# Mutations in a nanobody designed against ribosomal protein L7Ae

The target was 50S ribosomal protein L7Ae from Candidatus Woesearchaeota: MVGKEISKEMVDKVLEAIEIAKTTGKIKKGTNETTKAVERGTAKLVAVAKDASPPEIVMHIPLLSEEKGILCVEIPSKEALGASAGIDVPTASVAIVQEGEAKKLIKEIVEKNKPAKKEEAQKEEAQKEEKKTE

Starting nanobody (VHH), numbered sequentially rather than by an antibody scheme: DVQLVESGGGLVQPGGSLRLSCAASGFVFSIDFMGWFRQAPGKEREFIGAIDVDTGFTFYAVSEKGRFTISRDNSKNTLYLQMNSLRPEDTAVYYCAAWIEQEGYYLTYRYWGQGTLVTVSS

The predicted pose of the binder on its target:
Amino acid sequence: MVGKEISKEMVDKVLEAIEIAKTTGKIKKGTNETTKAVERGTAKLVAVAKDASPPEIVMHIPLLSEEKGILCVEIPSKEALGASAGIDVPTASVAIVQEGEAKKLIKEIVEKNKPAKKEEAQKEEAQKEEKKTE
Amino acid sequence: DVQLVESGGGLVQPGGSLRLSCAASGFVFSIDFMGWFRQAPGKEREFIGAIDVDTGFTFYAVSEKGRFTISRDNSKNTLYLQMNSLRPEDTAVYYCAAWIEQEGYYLTYRYWGQGTLVTVSS
């Protein structure tokens, strides 16, 4: 398992969110850039291809994502994931780092599929932001 | 190209410790992550853990956390795996791997070592 299994309808929403963020926000494409975005806490949502080959190239991403409290979802097709990211080749993973106009859609996806670790990280981030304004 | 050479494998008693090394040479400036995998007889290769070369951040498979520690000597481009409280189930060939960024957006473990055998037996 390379990410959280989600419904087919939710897969379509994730792919749409990636397309919107590519155009109006910022995404990272490929395994190394996705891994860096998760490690550094800049990723808002991560998608990993179930059919990544060999699977060793993505095995660490769901583990790291869980540790950082970032939702990592499974997408059935690396071709679909690549197409949503606007590239001519398949890709094994994508991270959204700036939501752009996909902010509400990404919030819906994350809230419906929250991991426990992601909830903890979001609370920690919000507390830091509140302290700055206090 | 990058070359990875593991060393430090051998026979060890249950409960013992062993430190594996992986020396990287060649075009090492392109390496973003280094990590360890293992493959026991008749099993698929499994991820142990990895380190971000730039930040030093380490992360591990849940089953290995607490017994194994990954570290890296940046000046020597050498990755280490410290294995403690070893058990017969840890018997496997241990592989060092490096992730590099490559054009085409489908980054993989580009380079693998030959592997070093660790045998844990009473």

All structures and binding outcomes described here were computed, and none was measured.

1. The first trial introduced W99F into CDR3 of the binder, where Trp99 lay against target His60. The variant was predicted to bind worse than the starting design, which was retained. It could not be placed reliably on the target, so its contacts were unknown. Phenylalanine is aromatic but smaller than tryptophan and lacks the indole NH, and either difference may have mattered.

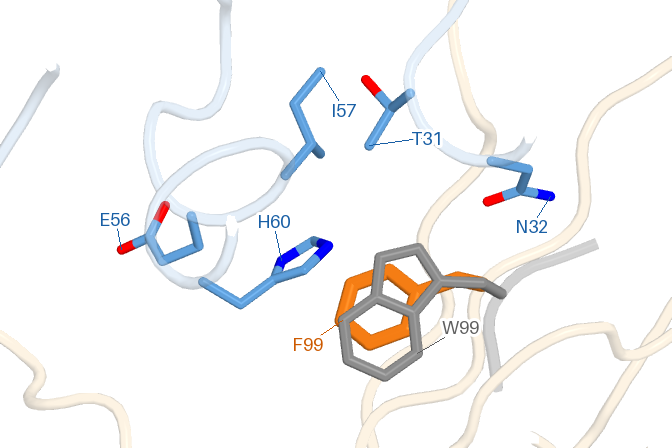
W99F, with the old side chain in gray, the new one in orange and target Thr31, Asn32, Glu56, Ile57 and His60 in blue. These views use one predicted model apiece and draw its polar contacts as dashes; the discussion ignores those that don't recur across predictions.

2. The mutation F33H altered a CDR1 ring that rested on Thr35 and Lys36 in a target helix. Predicted binding was weaker, and the mutation was dropped. No dependable binding geometry emerged. The threonine methyl group and the hydrocarbon stem of lysine offer a nonpolar surface, which probably suited phenylalanine better than the smaller, more polar histidine.

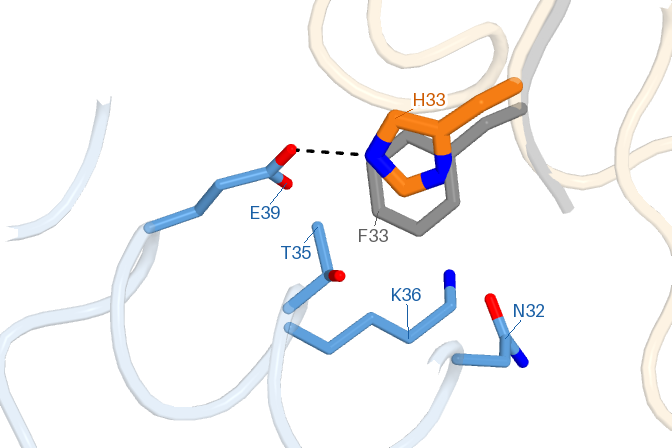
F33H beside target Asn32, Thr35, Lys36 and Glu39.

3. In F33I+Y105R, the binder ring touching target Thr35 and Lys36 was replaced together with CDR3 Tyr105, which leaned on target Lys29. The pair was expected to reduce affinity and was not kept. The arrangement of the complex was uncertain. Branched isoleucine may have fitted poorly where a flat ring had been, and arginine may have been repelled by Lys29, but the two effects could not be separated.

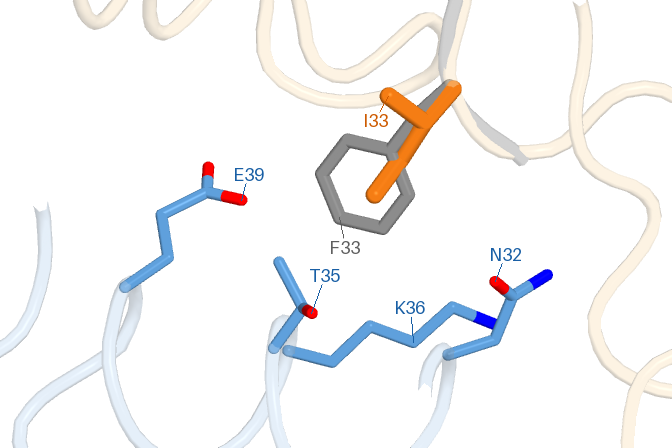
F33I, laid onto the earlier design's pose, with target Asn32, Thr35, Lys36 and Glu39.

4. Y106G+T108V changed two CDR3 residues: Tyr106, which contacted Val89 in a target loop, and Thr108, which contacted target Ile57. This combination was predicted to be damaging and was discarded. The model left the binder's position unresolved. Glycine removes a side chain and loosens the backbone, while valine exchanges the threonine hydroxyl for a methyl group, and the loss could not be assigned to either alone.

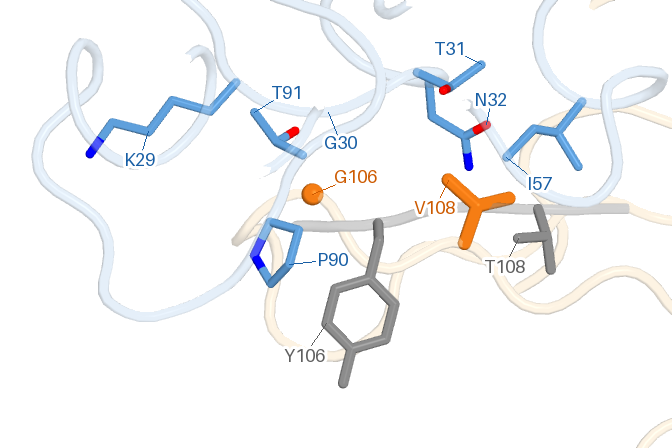
Y106G+T108V with nearby target residues, including Thr31, Ile57, Pro90 and Thr91.

5. F33Y+L107I added a hydroxyl to the binder ring beside target Thr35 and Lys36 and reshaped CDR3 Leu107, which had no consistent target contact. The variant was predicted to bind more weakly, so the starting design stayed in place. Its new contacts could not be established. The hydroxyl may have been hard to accommodate against the helix, although an effect of isoleucine on the CDR3 loop was also possible.

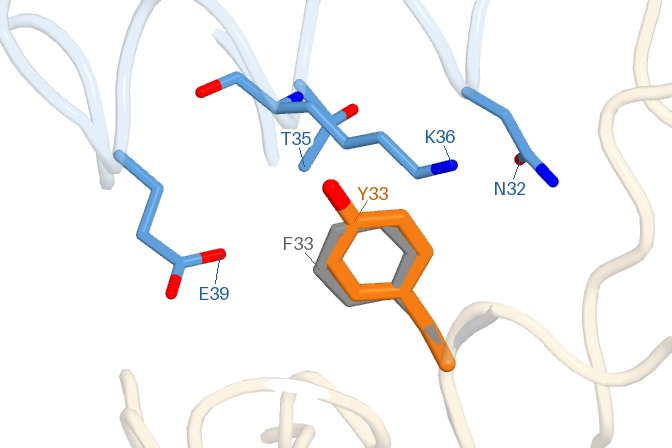
F33Y, superimposed on the earlier design's pose, near target Asn32, Thr35, Lys36 and Glu39.

6. F33M+F59K replaced two binder rings, Phe33 against target Thr35 and Lys36 and CDR2 Phe59 against target His60 and Leu64. Predicted binding was much weaker, and neither mutation was retained. No trustworthy complex was obtained. Placing a charged lysine against Leu64 was a plausible cost, perhaps compounded by exchanging the rigid ring at position 33 for a flexible chain.

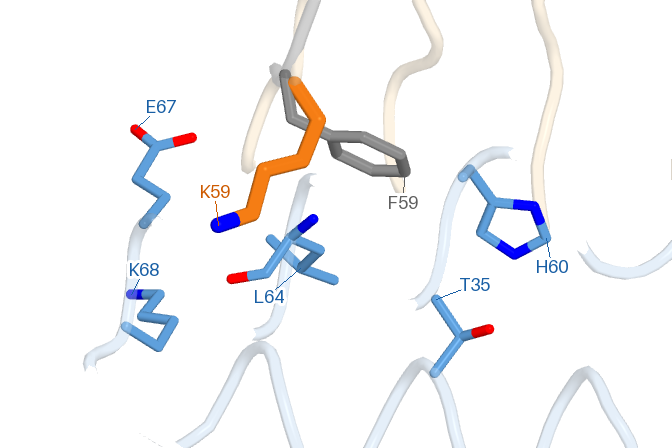
F59K, overlaid on the earlier design's pose, with target Thr35, His60, Leu64, Glu67 and Lys68.

7. The mutation Y109K put a positive charge in place of CDR3 Tyr109, which did not regularly touch the target. It was predicted to be tolerated, with binding about unchanged, and was not carried forward. Lys109 likewise formed no lasting contact. Elsewhere, binder Phe33 gained a contact with target Asn32, and binder Phe47 lost one with target Met59. The side chain at position 109 therefore seemed to contribute little to the interface.

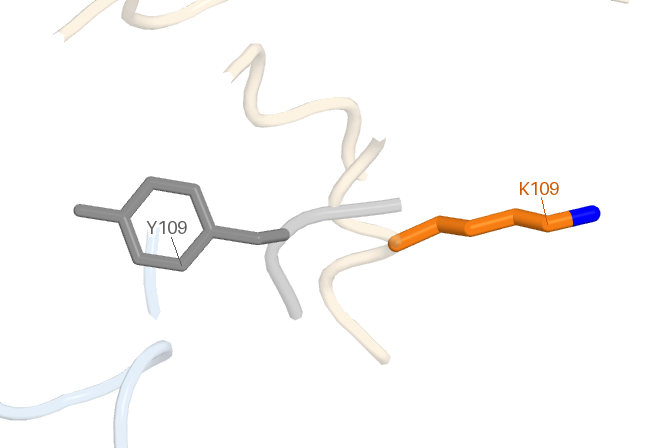
Y109K, with the old binder laid onto the new pose and no target residue close enough to be drawn.

8. T55F altered CDR2 Thr55, which formed a hydrogen bond with target Glu39. The mutation was expected to reduce affinity and was set aside. The variant had no well-defined position on the target. A phenylalanine side chain cannot donate a hydrogen bond, so the likely cost was replacing a small polar partner of the carboxylate with nonpolar bulk.

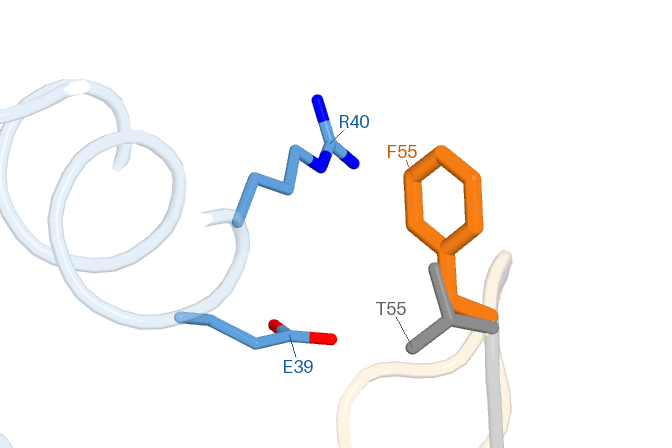
T55F, placed on the earlier design's pose, next to target Glu39 and Arg40.

9. With F59E, the CDR2 ring lying on target His60 and Leu64 was mutated alone. This variant was predicted to bind far worse and was rejected. Its contacts could not be read with confidence. Glutamate would cover the leucine poorly and might also be repelled by nearby target Glu67. Together with trial 6, which included the opposite charge here, the result suggested a need for a nonpolar side chain.

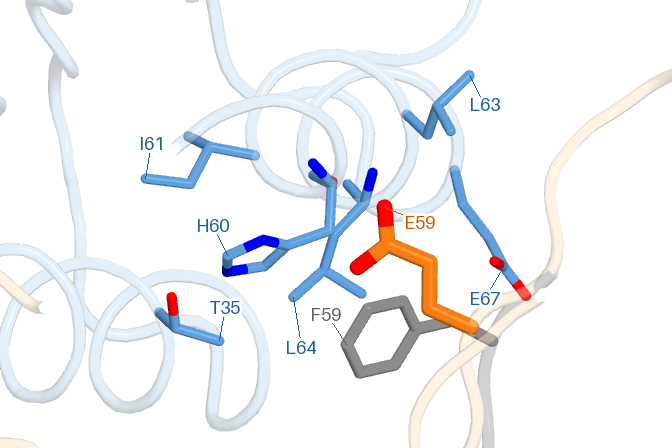
F59E, laid onto the earlier design's pose, among target residues including His60, Leu63, Leu64 and Glu67.

10. Y106N substituted a small amide for the CDR3 tyrosine that touched target Val89. The mutation was predicted to be damaging, and the starting sequence remained the best design so far. Modelling gave no reliable binding mode. Asparagine may have been a poor match for this nonpolar spot or for the local loop shape, though that did not establish a requirement for a ring.

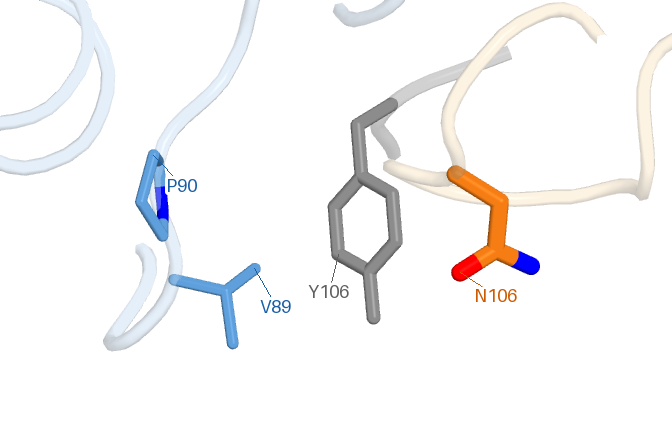
Y106N near target Val89 and Pro90.

11. L107V shortened CDR3 Leu107, a residue without a persistent target contact. Predicted binding was about the same, and leucine was kept. Val107 also found no stable partner, while binder Phe47 and Tyr106 lost their contacts with target Met59 and Val89, respectively. Those two contacts were apparently not decisive in this setting.

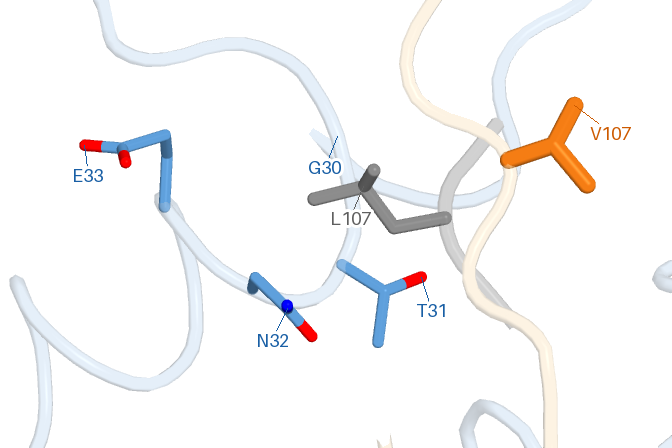
L107V with target Gly30, Thr31, Asn32 and Glu33.

12. F33Q exchanged the CDR1 ring on target Thr35 and Lys36 for a flexible amide. The variant was predicted to bind more weakly and was not adopted. Its placement on the target was ambiguous. As with histidine, a more polar residue on its own failed to stand in for phenylalanine, which pointed to a role for nonpolar packing against this helix.

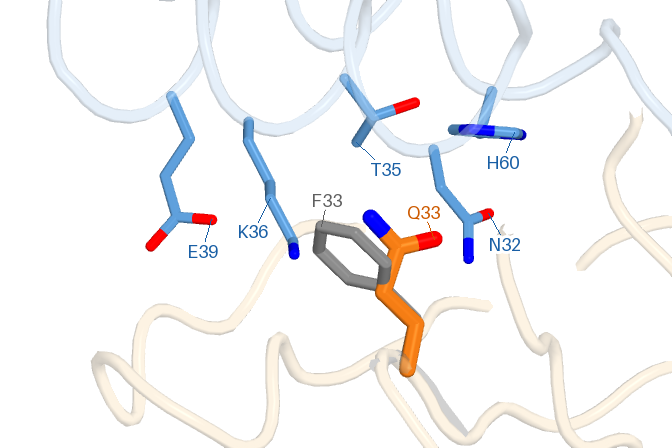
F33Q, superimposed on the earlier design's pose, with target Asn32, Thr35, Lys36, Glu39 and His60.

13. R110Y replaced CDR3 Arg110, which had no sustained contact with the target. The mutation was predicted to be advantageous, and the variant became the best design so far. Tyr110 settled against target Pro54 and Ile57, and binder Phe33 gained a contact with target Asn32. Proline and isoleucine form a hydrophobic patch, which an uncharged ring probably covered more readily than a strongly hydrated arginine.

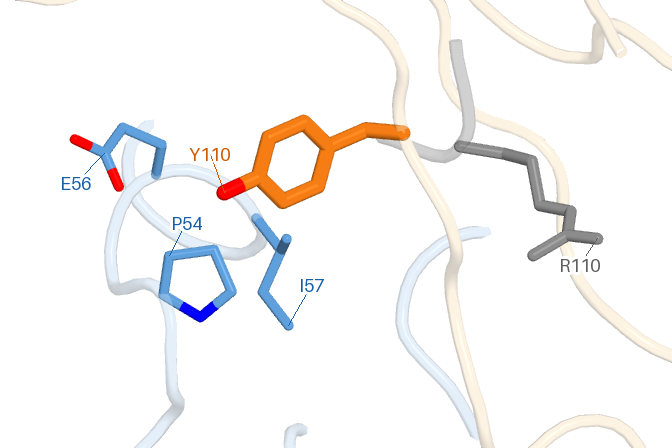
R110Y beside target Pro54, Glu56 and Ile57.

14. D32E+Y106G was made in the design carrying R110Y. There, CDR1 Asp32 touched and hydrogen-bonded to target Asn32 and formed a salt bridge with target Lys36, while binder Tyr106 lay on target Ile87 and Val89. The variant was predicted to bind more tightly, and both mutations were carried forward. Glu32 preserved the aspartate's interactions, although it approached the like charge of target Glu33, and the Gly106 backbone formed a hydrogen bond with target Thr91. Glycine's flexibility may have let the main chain reach the target loop, but neither mutation was tested alone. Y106G had also appeared in trial 4, so its partner mutation or the residue at position 110 presumably accounted for the different outcome.

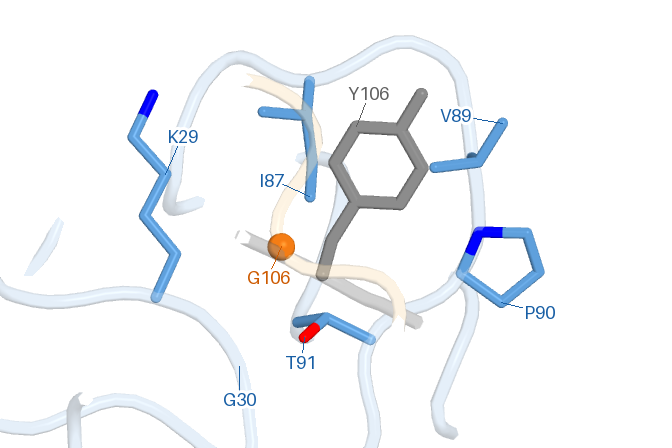
Y106G with target Lys29, Gly30, Ile87, Val89, Pro90 and Thr91.

15. Y110M changed the CDR3 tyrosine resting on target Pro54 and Ile57. Predicted binding was much stronger, making this variant the best design so far. Met110 kept both contacts and also lay against target Glu56. Elsewhere, binder Glu32 gained packing against target Lys36, and the backbone of binder Trp99 formed a hydrogen bond with target Asn32. The flexible, nonpolar methionine may have followed the patch more closely than a rigid ring, allowing the rest of the interface to seat better.

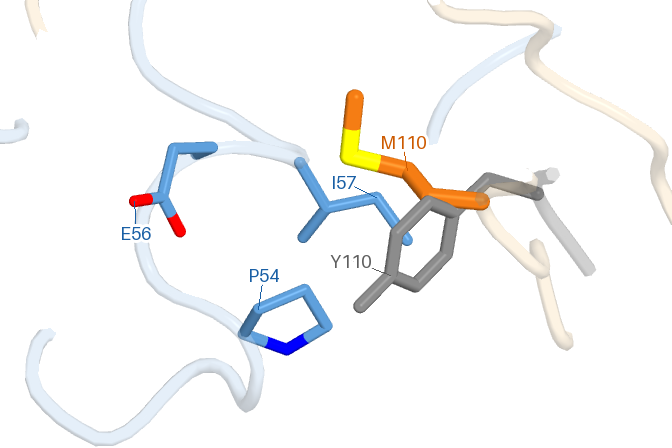
Y110M next to target Pro54, Glu56 and Ile57.

16. E32D+G106E altered binder Glu32, which touched target Asn32, formed a salt bridge with Lys36 and sat near Glu33, and binder Gly106, whose backbone bonded to target Thr91. The pair was predicted to be tolerated, with no clear change in binding, and was not retained. Asp32 kept the same partners and added a hydrogen bond to Asn32. Glu106 only grazed target Lys29, Ile87 and Thr91, without the backbone bond. Either acid seemed able to serve at position 32, although opposing effects of the two mutations could have cancelled.

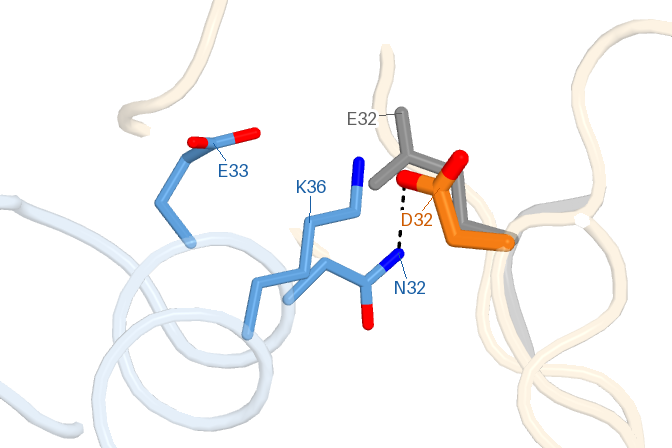
E32D with target Asn32, Glu33 and Lys36.

The best design overall came from trial 15, carried D32E+Y106G+R110M relative to the start, and was predicted to bind far better than the starting nanobody, with a confidently modelled interface: DVQLVESGGGLVQPGGSLRLSCAASGFVFSIEFMGWFRQAPGKEREFIGAIDVDTGFTFYAVSEKGRFTISRDNSKNTLYLQMNSLRPEDTAVYYCAAWIEQEGYGLTYMYWGQGTLVTVSS

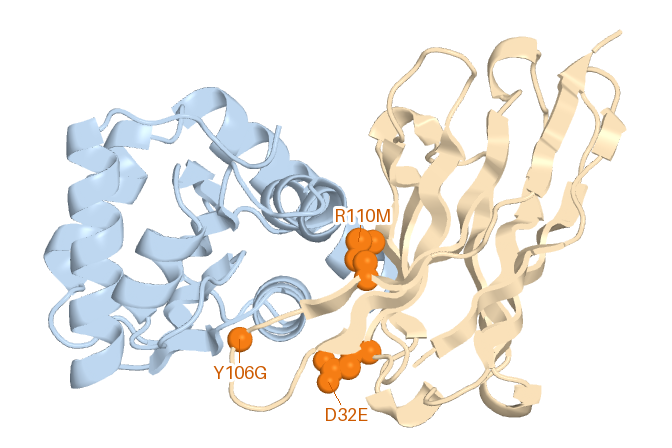
The whole final complex, with the target in pale blue, the binder in pale orange and the side chains that differ from the start as orange spheres.

Overall, the predictions favored aromatic binder residues against the target's helices: Phe33 on Asn32, Thr35 and Lys36, Phe59 on His60 and Leu64, and Trp99 on His60. In the final model, Trp99 also donated a hydrogen bond to the backbone of target Ile57, which a phenylalanine side chain could not do. The clearest gain came from covering target Pro54 and Ile57 with an uncharged side chain at binder position 110, where methionine was strongly preferred to tyrosine. Binder Phe57 and framework residues Phe37, Arg45, Phe47 and Trp112 added packing but were never varied.

Around this core, the favored design had an acid at position 32 for target Lys36, a small hydrogen-bond donor at position 55 for target Glu39, and Gly106 bonded to target Thr91, though glycine did not appear essential. Binder Thr108 bonded to the backbone of target Thr31, a possible reason to keep its hydroxyl. Valine at binder position 107 and lysine at 109 were tolerated in the starting design. The predictions argued against charge at position 59, polar replacements for Phe33, a smaller ring at 99, a bulky nonpolar group at 55 and asparagine at 106.